ATP-dependent zinc protease from Cyclobacteriaceae (possibly one domain of it) is the target, and the binder is a nanobody; residues are numbered sequentially along each chain.

Target sequence: MKIIGRKERIHLPDWGVKNIIAKVDTGAYTSSIHCSHIAVDDGGVLHFVVLDPSHKQYKNTVQQTSTYEVKKVTSSSGQSEMRYKVKTRVVIFEEEIEAEFTLTNRSEMKYPILLGRKLLKGRFLVDVSKMYLAKKSKRTAL
Starting binder, the first parent sequence: QVQLVESGGGLVQVGGSLRLSCVVSGSKFINPDMGWYRQAPGKRREMVADIEVGRPPKYAGSVKGRFTISRDNAKKTSYLQMNNVKPEDTGVYYCRLLDFGDYWGQGTQVTVSS

Here is the predicted structure of the unmutated complex.
């Protein structure tokens, strides 16, 4: 079982995001990613833009999908909000993992990607004293 | 064509309450991000509250605990409940819709009298 530090560099190739820092969050079950816009159209298609202009990897590309989960979350004050989860490929330690991400709007976050327990379970042991343990991509032989 | 129609502005006494409404038409999105901004005479337009997908409602520090934003997605309507109003709350209140475009209402006047 590989050791993962409290922060690691990852790729999200389906969204064209390369070499971004993700923070490990053992307090969360599902991973999350900051999106500057999230909405559902009248045909049931989810539209979202990953990251915002403050991030180097931002591409201002509207992603669209009909394949997503939606959960209604009610706060202690009685207010409800919709949360959307999507699947995407994550590349870390030169391995490709299909993972779920909750789409969040957190424009003030320094680290827009959080890796939750669902991604970590059975794959990684977390060492909070370390970071960036994922090796650089090895040169492909020939 | 996206249109925003604000209502509920007017005169209110210090310490009183007022509810603003904003109805959106022409948007294809069922849950558009919405917000309220205000502009006092001689000041810049400032954010008051917003309600967006993916985060809890956000408030300016000066209104936190007194104002509440809410929405009814079926009616495509945003509400701003203004409680315990103060003279500094006087201004033009604008509804904003941020839905992969950026749209503003024409504004509604709120005047707080002593």
């Amino acid at each position: 079982m590989k050791i993962i530090g409290r922060k690691e560099r990852i790729h999200l190739p389906d969204w064209g995001v390369k070499n971004i820092i993700a923070k490990v969050d053992t307090g969360a079950y599902t991973s999350s990613i900051h999106c500057s816009h999230i909405a559902v159209d009248d045909g049931g298609v989810l539209h979202f833009v990953v990251l915002d202009p403050s991030h180097k990897q931002y591409k201002n590309t509207v992603q669209q999908t009909s394949t997503y989960e939606v959960k209604k979350v009610t706060s202690s004050s009685g207010q409800s909000e919709m949360r959307y989860k999507v699947k995407t490929r994550v590349v870390i330690f030169e391995e490709e993992i299909e993972a779920e991400f909750t789409l969040t709007n957190r424009s003030e976050m320094k680290y827009p990607i959080l890796l939750g327990r669902k991604l970590l379970k059975g794959r990684f042991l977390v060492d909070v004293s370390k970071m960036y343990l994922a090796k650089k991509s090895k040169r492909t032989a020939l | 064509q996206v249109q925003l129609v604000e209502s509920g502005g007017g005169l209110v006494q210090v310490g009183g309450s007022l509810r603003l409404s904003c109805v959106v038409s022409g948007s294809k999105f069922i849950n558009p991000d919405m917000g309220w901004y205000r502009q006092a005479p001689g000041k810049r337009r400032e954010m008051v509250a917003d309600i967006e997908v993916g985060r809890p409602p956000k408030y300016a520090g000066s209104v936190k605990g007194r104002f509440t934003i809410s929405r009814d997605n079926a009616k495509k309507t945003s509400y701003l409940q203004m409680n315990n109003v103060k003279p500094e709350d006087t201004g033009v209140y604008y509804c904003r819709l941020l839905d992969f475009g950026d749209y503003w209402g024409q504004g509604t006047q709120v005047t707080v009298s002593s």

Everything said here about structure or binding comes from computed models, not from measurement.

## Variant 1: Gly54Val

Gly54 sits in the binder's second binding loop, CDR2. It has no side chain to offer, but its backbone hydrogen-bonds with the backbone of the target's Asn105. The swap adds a small, branched, greasy side chain.

Gly54Val probably makes no difference to binding, so the parent sequence stays as it is. In the model, Val54 lies against the target's Ile38, Tyr84, Thr104 and Asn105, and neighboring Val53 picks up a backbone hydrogen bond with Met82. The Gly54 bond to Asn105 is gone. The likely reading is a trade: new nonpolar contact for a lost hydrogen bond.

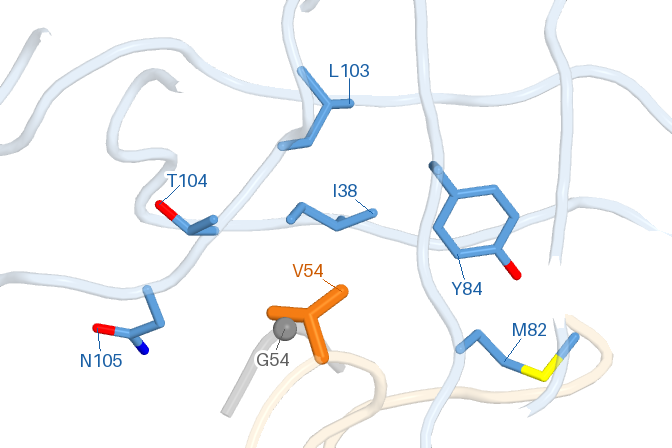
Gly54Val in the starting binder, with the old side chain in gray, the new one in orange and target residues Ile38, Met82, Tyr84, Leu103, Thr104 and Asn105 in blue. Only one of the repeated predictions is pictured each time, with dashes for its possible hydrogen bonds; the text counts only contacts that most of the models share.

## Variant 2: Ile30Leu

Ile30 is in CDR1, the first binding loop. Its backbone pairs with the backbone of the target's Val40, and its side chain rests against Val40 and Asp42. Leucine is the same size and just as greasy, but branches one carbon further out.

If you make Ile30Leu in this binder, predicted binding to the target goes down. The parent sequence keeps Ile30. The backbone bond to Val40 survives, but the leucine side chain now leans on Asp41 and Asp42 instead of Val40. A plausible reason is that a greasy side chain gains little from two charged aspartates.

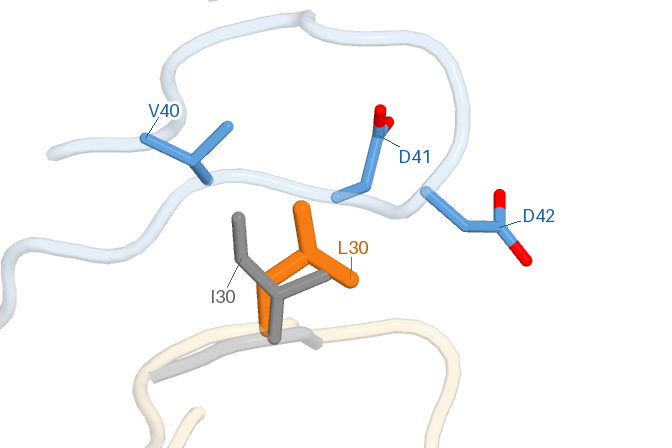
Ile30Leu, shown with target residues Val40, Asp41 and Asp42.

## Variant 3: Arg55Lys

Arg55, in CDR2, lies against the target's Asn105. Lysine keeps the positive charge but swaps arginine's broad, flat end group for a single amine.

Arg55Lys on the target: probable impairment, by the models. Arg55 stays in the parent sequence. Lys55 still rests against Asn105, and no other contact changes, so the contacts do not explain the drop. Since the charge is kept, charge alone cannot be the reason either.

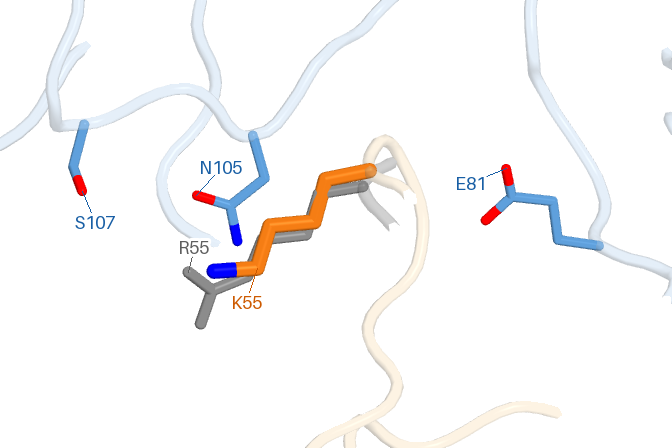
Arg55Lys, shown with target residues Glu81, Asn105 and Ser107.

## Variant 4: Asp99Thr

Asp99 is in CDR3, the third binding loop, where it only grazes the target's Ala39. Threonine is of similar size but carries no charge.

The Asp99Thr variant of the binder is predicted to gain affinity, and it becomes the parent sequence. Thr99 itself still makes only glancing contact with Ala39, while the binder's Asn31, over in CDR1, now settles against that same alanine. Perhaps a neutral side chain simply sits more easily than a charged one beside a small nonpolar residue.

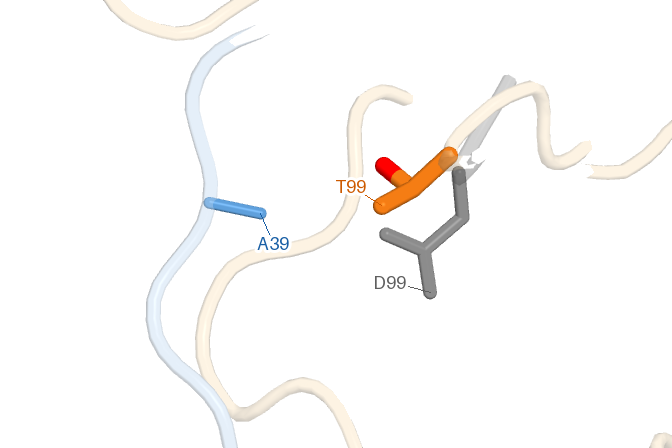
Asp99Thr, shown with target residue Ala39.

## Variant 5: Gly54Asp

Back to Gly54, still joined backbone to backbone with the target's Asn105. This time the swap brings in a negative charge.

When Gly54Asp is modelled, the complex with the target is strongly destabilized, and the parent sequence keeps its glycine. Asp54 forms a salt bridge with the target's Arg83 and touches Thr104, but it also comes close to Glu81, which carries the same negative charge. The bond to Asn105 is lost. Repulsion from Glu81 probably adds to that loss, and the new salt bridge does not appear to make up for it.

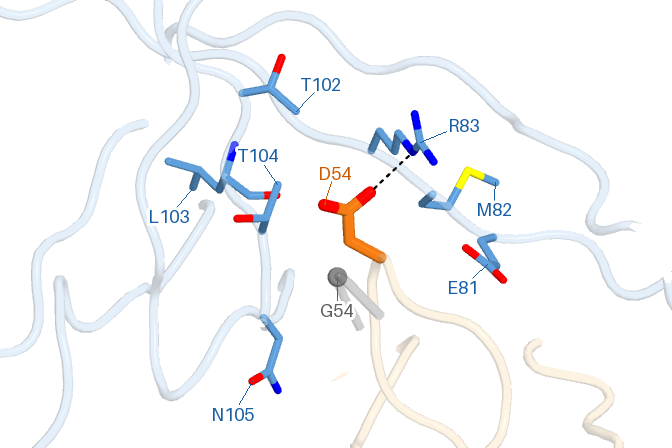
Gly54Asp, shown with target residues Glu81, Met82, Arg83, Thr102, Leu103, Thr104 and Asn105.

## Variant 6: Arg55Leu

Arg55 again, lying against the target's Asn105. Leucine removes the charge altogether and leaves a shorter, greasy side chain.

Arg55Leu probably impairs binding, and by a wide margin; the parent sequence holds on to Arg55. Leu55 still touches Asn105 and the binder's Pro57 now meets Gln79, but the backbone bond between Gly54 and Asn105 disappears. A greasy side chain against a polar asparagine is a likely mismatch, and the lost neighboring bond may be part of the cost.

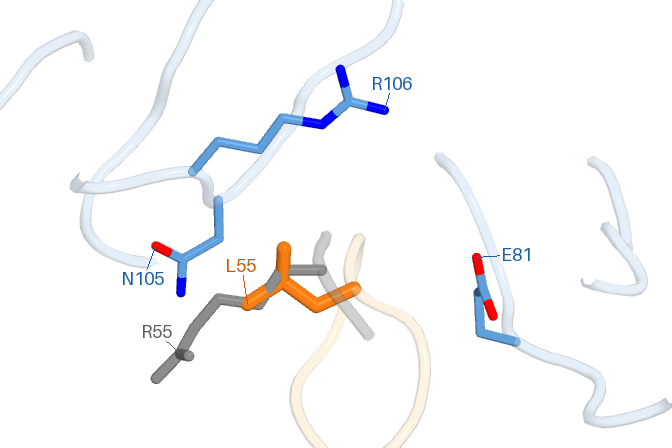
Arg55Leu, shown with target residues Glu81, Asn105 and Arg106.

## Variant 7: Phe100Trp

Phe100, in CDR3, nestles among the target's His37, His47, Val49 and Val62. Tryptophan is also aromatic, but larger.

If you make Phe100Trp in this binder, predicted binding to the target goes up, and the swap is carried forward. Trp100 keeps His37, His47 and Val62, gives up Val49 and reaches Ala39. Elsewhere, the binder's Lys76 forms a salt bridge with Asp42, Thr99 meets His37 and Thr68 meets Gln79, while Lys28 leaves Asp41. The larger aromatic surface probably suits this mix of histidines and small nonpolar residues.

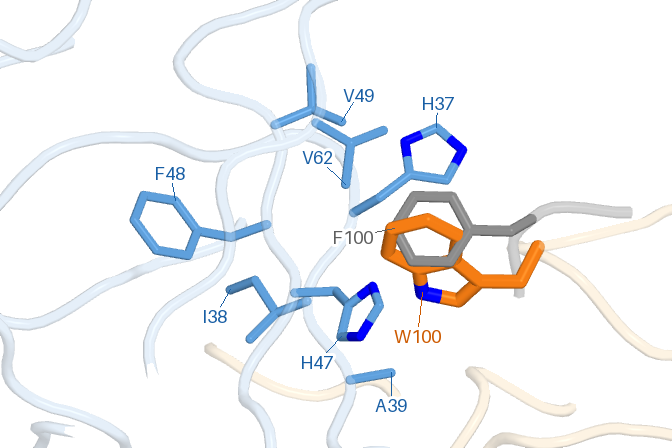
Phe100Trp, shown with target residues His37, Ile38, Ala39, His47, Phe48, Val49 and Val62.

## Variant 8: Gly54Val, with Thr99 and Trp100 in place

The first swap returns in a changed parent sequence. Gly54 still has its backbone bond to the target's Asn105.

Gly54Val on the target: probable impairment, and a large one in the models. Glycine stays. Val54 touches Ile38, Thr104 and Asn105, and Val53 again gains its backbone bond with Met82. This time, though, Thr99 lets go of His37 and Thr68 of Gln79. The side chain at 54 may no longer be compatible with the way the improved CDR3 settles, though that is only an inference.

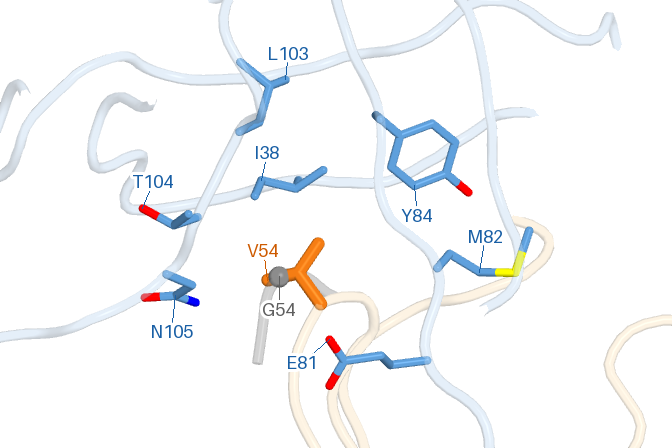
Gly54Val in the parent carrying Thr99 and Trp100, shown with target residues Ile38, Glu81, Met82, Tyr84, Leu103, Thr104 and Asn105.

## Variant 9: Phe29Val

Phe29, in CDR1, spreads over the target's Ala39, Asp41 and His47. Valine is much smaller and not aromatic.

The Phe29Val variant of the binder is predicted to lose a great deal of affinity, so Phe29 stays in the parent sequence. Val29 makes only slight contact with Ala39 and Val40. The Lys76 salt bridge to Asp42 goes, and both Thr99 and Trp100 come away from His37. The simplest reason is size: valine cannot cover the surface that phenylalanine did.

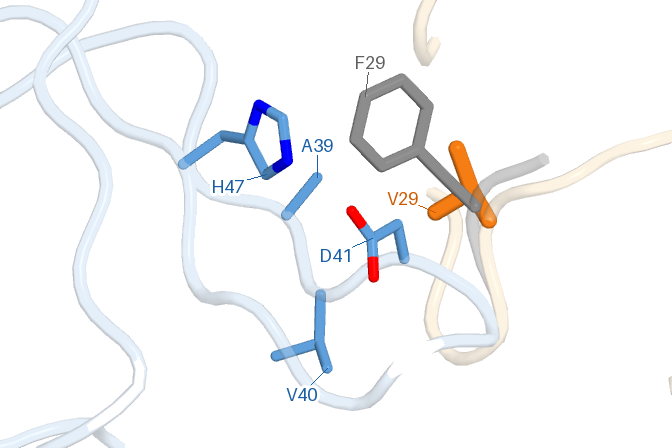
Phe29Val, shown with target residues Ala39, Val40, Asp41 and His47.

## Variant 10: Gly54Pro

Gly54 and its backbone bond to the target's Asn105 are tested with proline, whose ring stiffens the chain and leaves its backbone nitrogen without a hydrogen to share.

When Gly54Pro is modelled, the complex with the target is severely destabilized. The parent sequence is unchanged. Pro54 touches Ile38, Thr104 and Asn105, and Trp100 gains Phe48 and Val49, but the bond to Asn105 is lost, along with Thr99's contact with His37 and Thr68's with Gln79. The added nonpolar contact probably does not repay those losses.

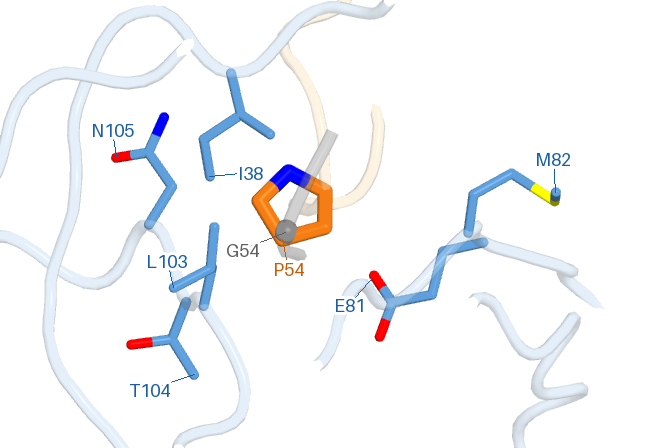
Gly54Pro, shown with target residues Ile38, Glu81, Met82, Leu103, Thr104 and Asn105.

## Variant 11: Gly54Ile

Same glycine, same bond to the target's Asn105; isoleucine is one carbon larger than valine.

Gly54Ile probably impairs binding badly, and glycine is kept. The contacts mirror those of proline: Ile54 reaches Ile38, Thr104 and Asn105, Trp100 gains Phe48 and Val49, and the same three contacts vanish. Again, extra greasy surface at 54 seems a poor exchange.

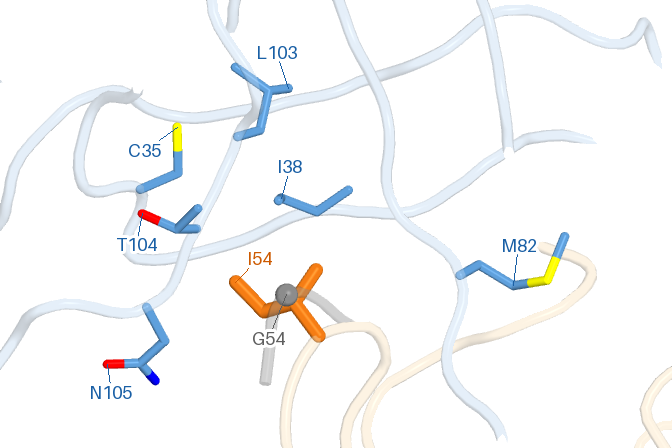
Gly54Ile, shown with target residues Cys35, Ile38, Met82, Leu103, Thr104 and Asn105.

## Variant 12: Trp100Leu

Trp100 now covers the target's His37, Ala39, His47 and Val62. Leucine is greasy too, but smaller and without a ring.

If you make Trp100Leu in this binder, predicted binding to the target goes down steeply. Trp100 remains. Leu100 holds only His37 and Val62, and Lys76, Thr99 and Thr68 lose their contacts with Asp42, His37 and Gln79. Lost size and aromaticity are the likely cause.

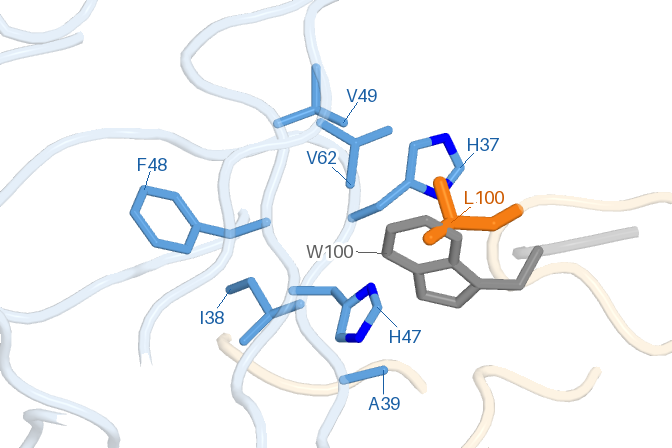
Trp100Leu, shown with target residues His37, Ile38, Ala39, His47, Phe48, Val49 and Val62.

## Variant 13: Ile30Val

Ile30 still pairs with the target's Val40 through its backbone and rests on Val40 and Asp42. Valine is one carbon shorter, but branches at the same point.

Ile30Val on the target: probable improvement, as modelled, and Val30 joins the parent sequence. Val30 keeps every contact Ile30 had. Elsewhere, Lys58 forms a salt bridge with Glu108 and Trp100 reaches Phe48, while Thr68 leaves Gln79. A slightly slimmer side chain of the same shape may fit better against Val40.

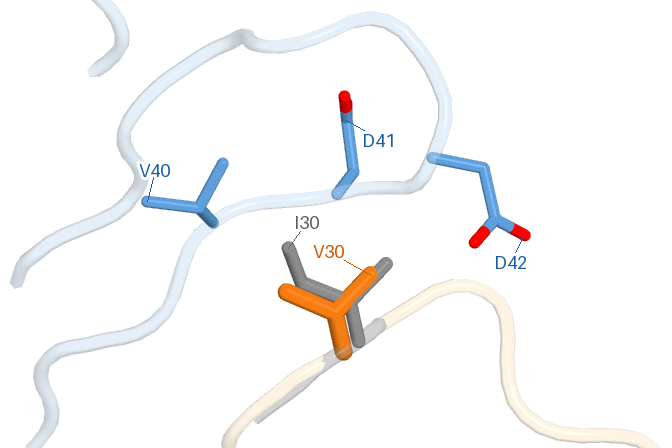
Ile30Val, shown with target residues Val40, Asp41 and Asp42.

## Variant 14: Gly54Val, with Val30 added

Valine at 54 is modelled once more, against the same glycine bond to the target's Asn105.

The Gly54Val variant of the binder is predicted to lose affinity heavily, and the parent sequence keeps Gly54. Val54 touches Ile38, Thr104 and Asn105, Val53 bonds with Met82 and Pro57 meets Gln79. Only the Asn105 backbone bond is lost, which hardly seems enough to explain so large a drop.

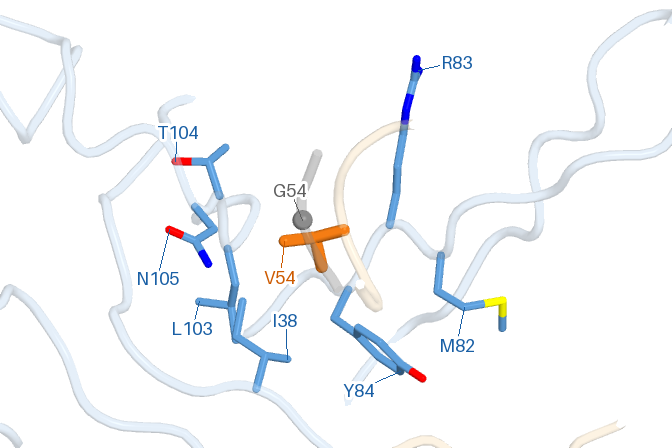
Gly54Val in the parent that also carries Val30, shown with target residues Ile38, Met82, Arg83, Tyr84, Leu103, Thr104 and Asn105.

## Variant 15: Gly54Phe

The last swap puts a large aromatic ring where Gly54 bonds with the target's Asn105.

When Gly54Phe is modelled, the complex with the target is greatly destabilized, and glycine stays. Phe54 lands on Val70, Met82, Arg83 and Tyr84. Glu52 loses its hydrogen bond to Asn105, and Val53 loses Ile38 and Tyr84. The ring is probably too bulky for CDR2 to keep its place.

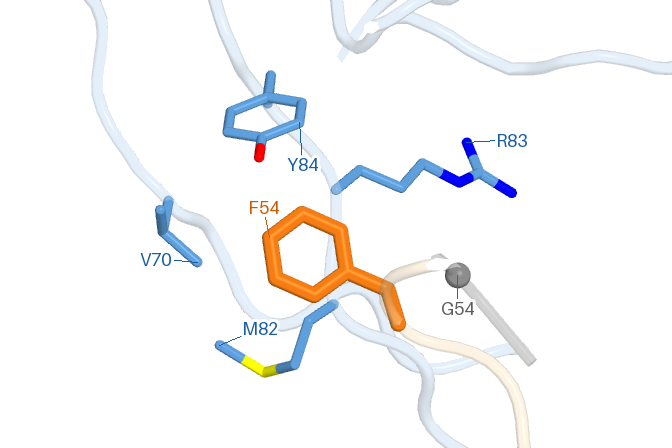
Gly54Phe, with the old binder laid onto the new pose and target residues Val70, Met82, Arg83 and Tyr84 shown.

## The final parent sequence

The overall best is the starting binder with Ile30Val, Asp99Thr and Phe100Trp. It is predicted to bind far better than the start, and its modelled interface is confident.

Final binder: QVQLVESGGGLVQVGGSLRLSCVVSGSKFVNPDMGWYRQAPGKRREMVADIEVGRPPKYAGSVKGRFTISRDNAKKTSYLQMNNVKPEDTGVYYCRLLTWGDYWGQGTQVTVSS

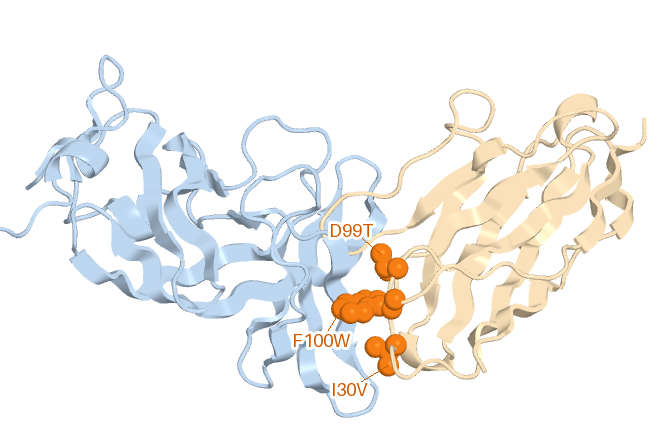
The whole final complex, with the target in pale blue, the binder in pale orange and the side chains that differ from the start as orange spheres.

## What this target wants from a binder

The predictions favor large aromatic side chains facing the target's His37, Ala39 and His47: tryptophan at 100 ahead of phenylalanine, with leucine far behind tryptophan, and phenylalanine rather than valine at 29. Position 30 favors a compact side chain branched close to the backbone, valine over isoleucine, with leucine behind isoleucine. At 99, neutral threonine is favored over aspartate.

CDR2 asks for restraint. Glycine at 54 is the safest choice: valine is neutral in the starting binder, but every other swap there, and valine in the improved parents, is predicted to cost a lot. All of them lose the backbone bond to Asn105, yet the neutral case shows that this loss is not the whole story. Arginine is favored at 55; lysine is worse and leucine much worse, and in the final model Arg55 forms a salt bridge with Glu108.

Lys58 and Lys76 also form salt bridges, with Glu108 and Asp42, while Asn31 and Glu52 hydrogen-bond with the target. None of these four was swapped, so their importance is inferred from contacts alone. What to avoid is bulk or negative charge at 54, and small side chains where the aromatics sit.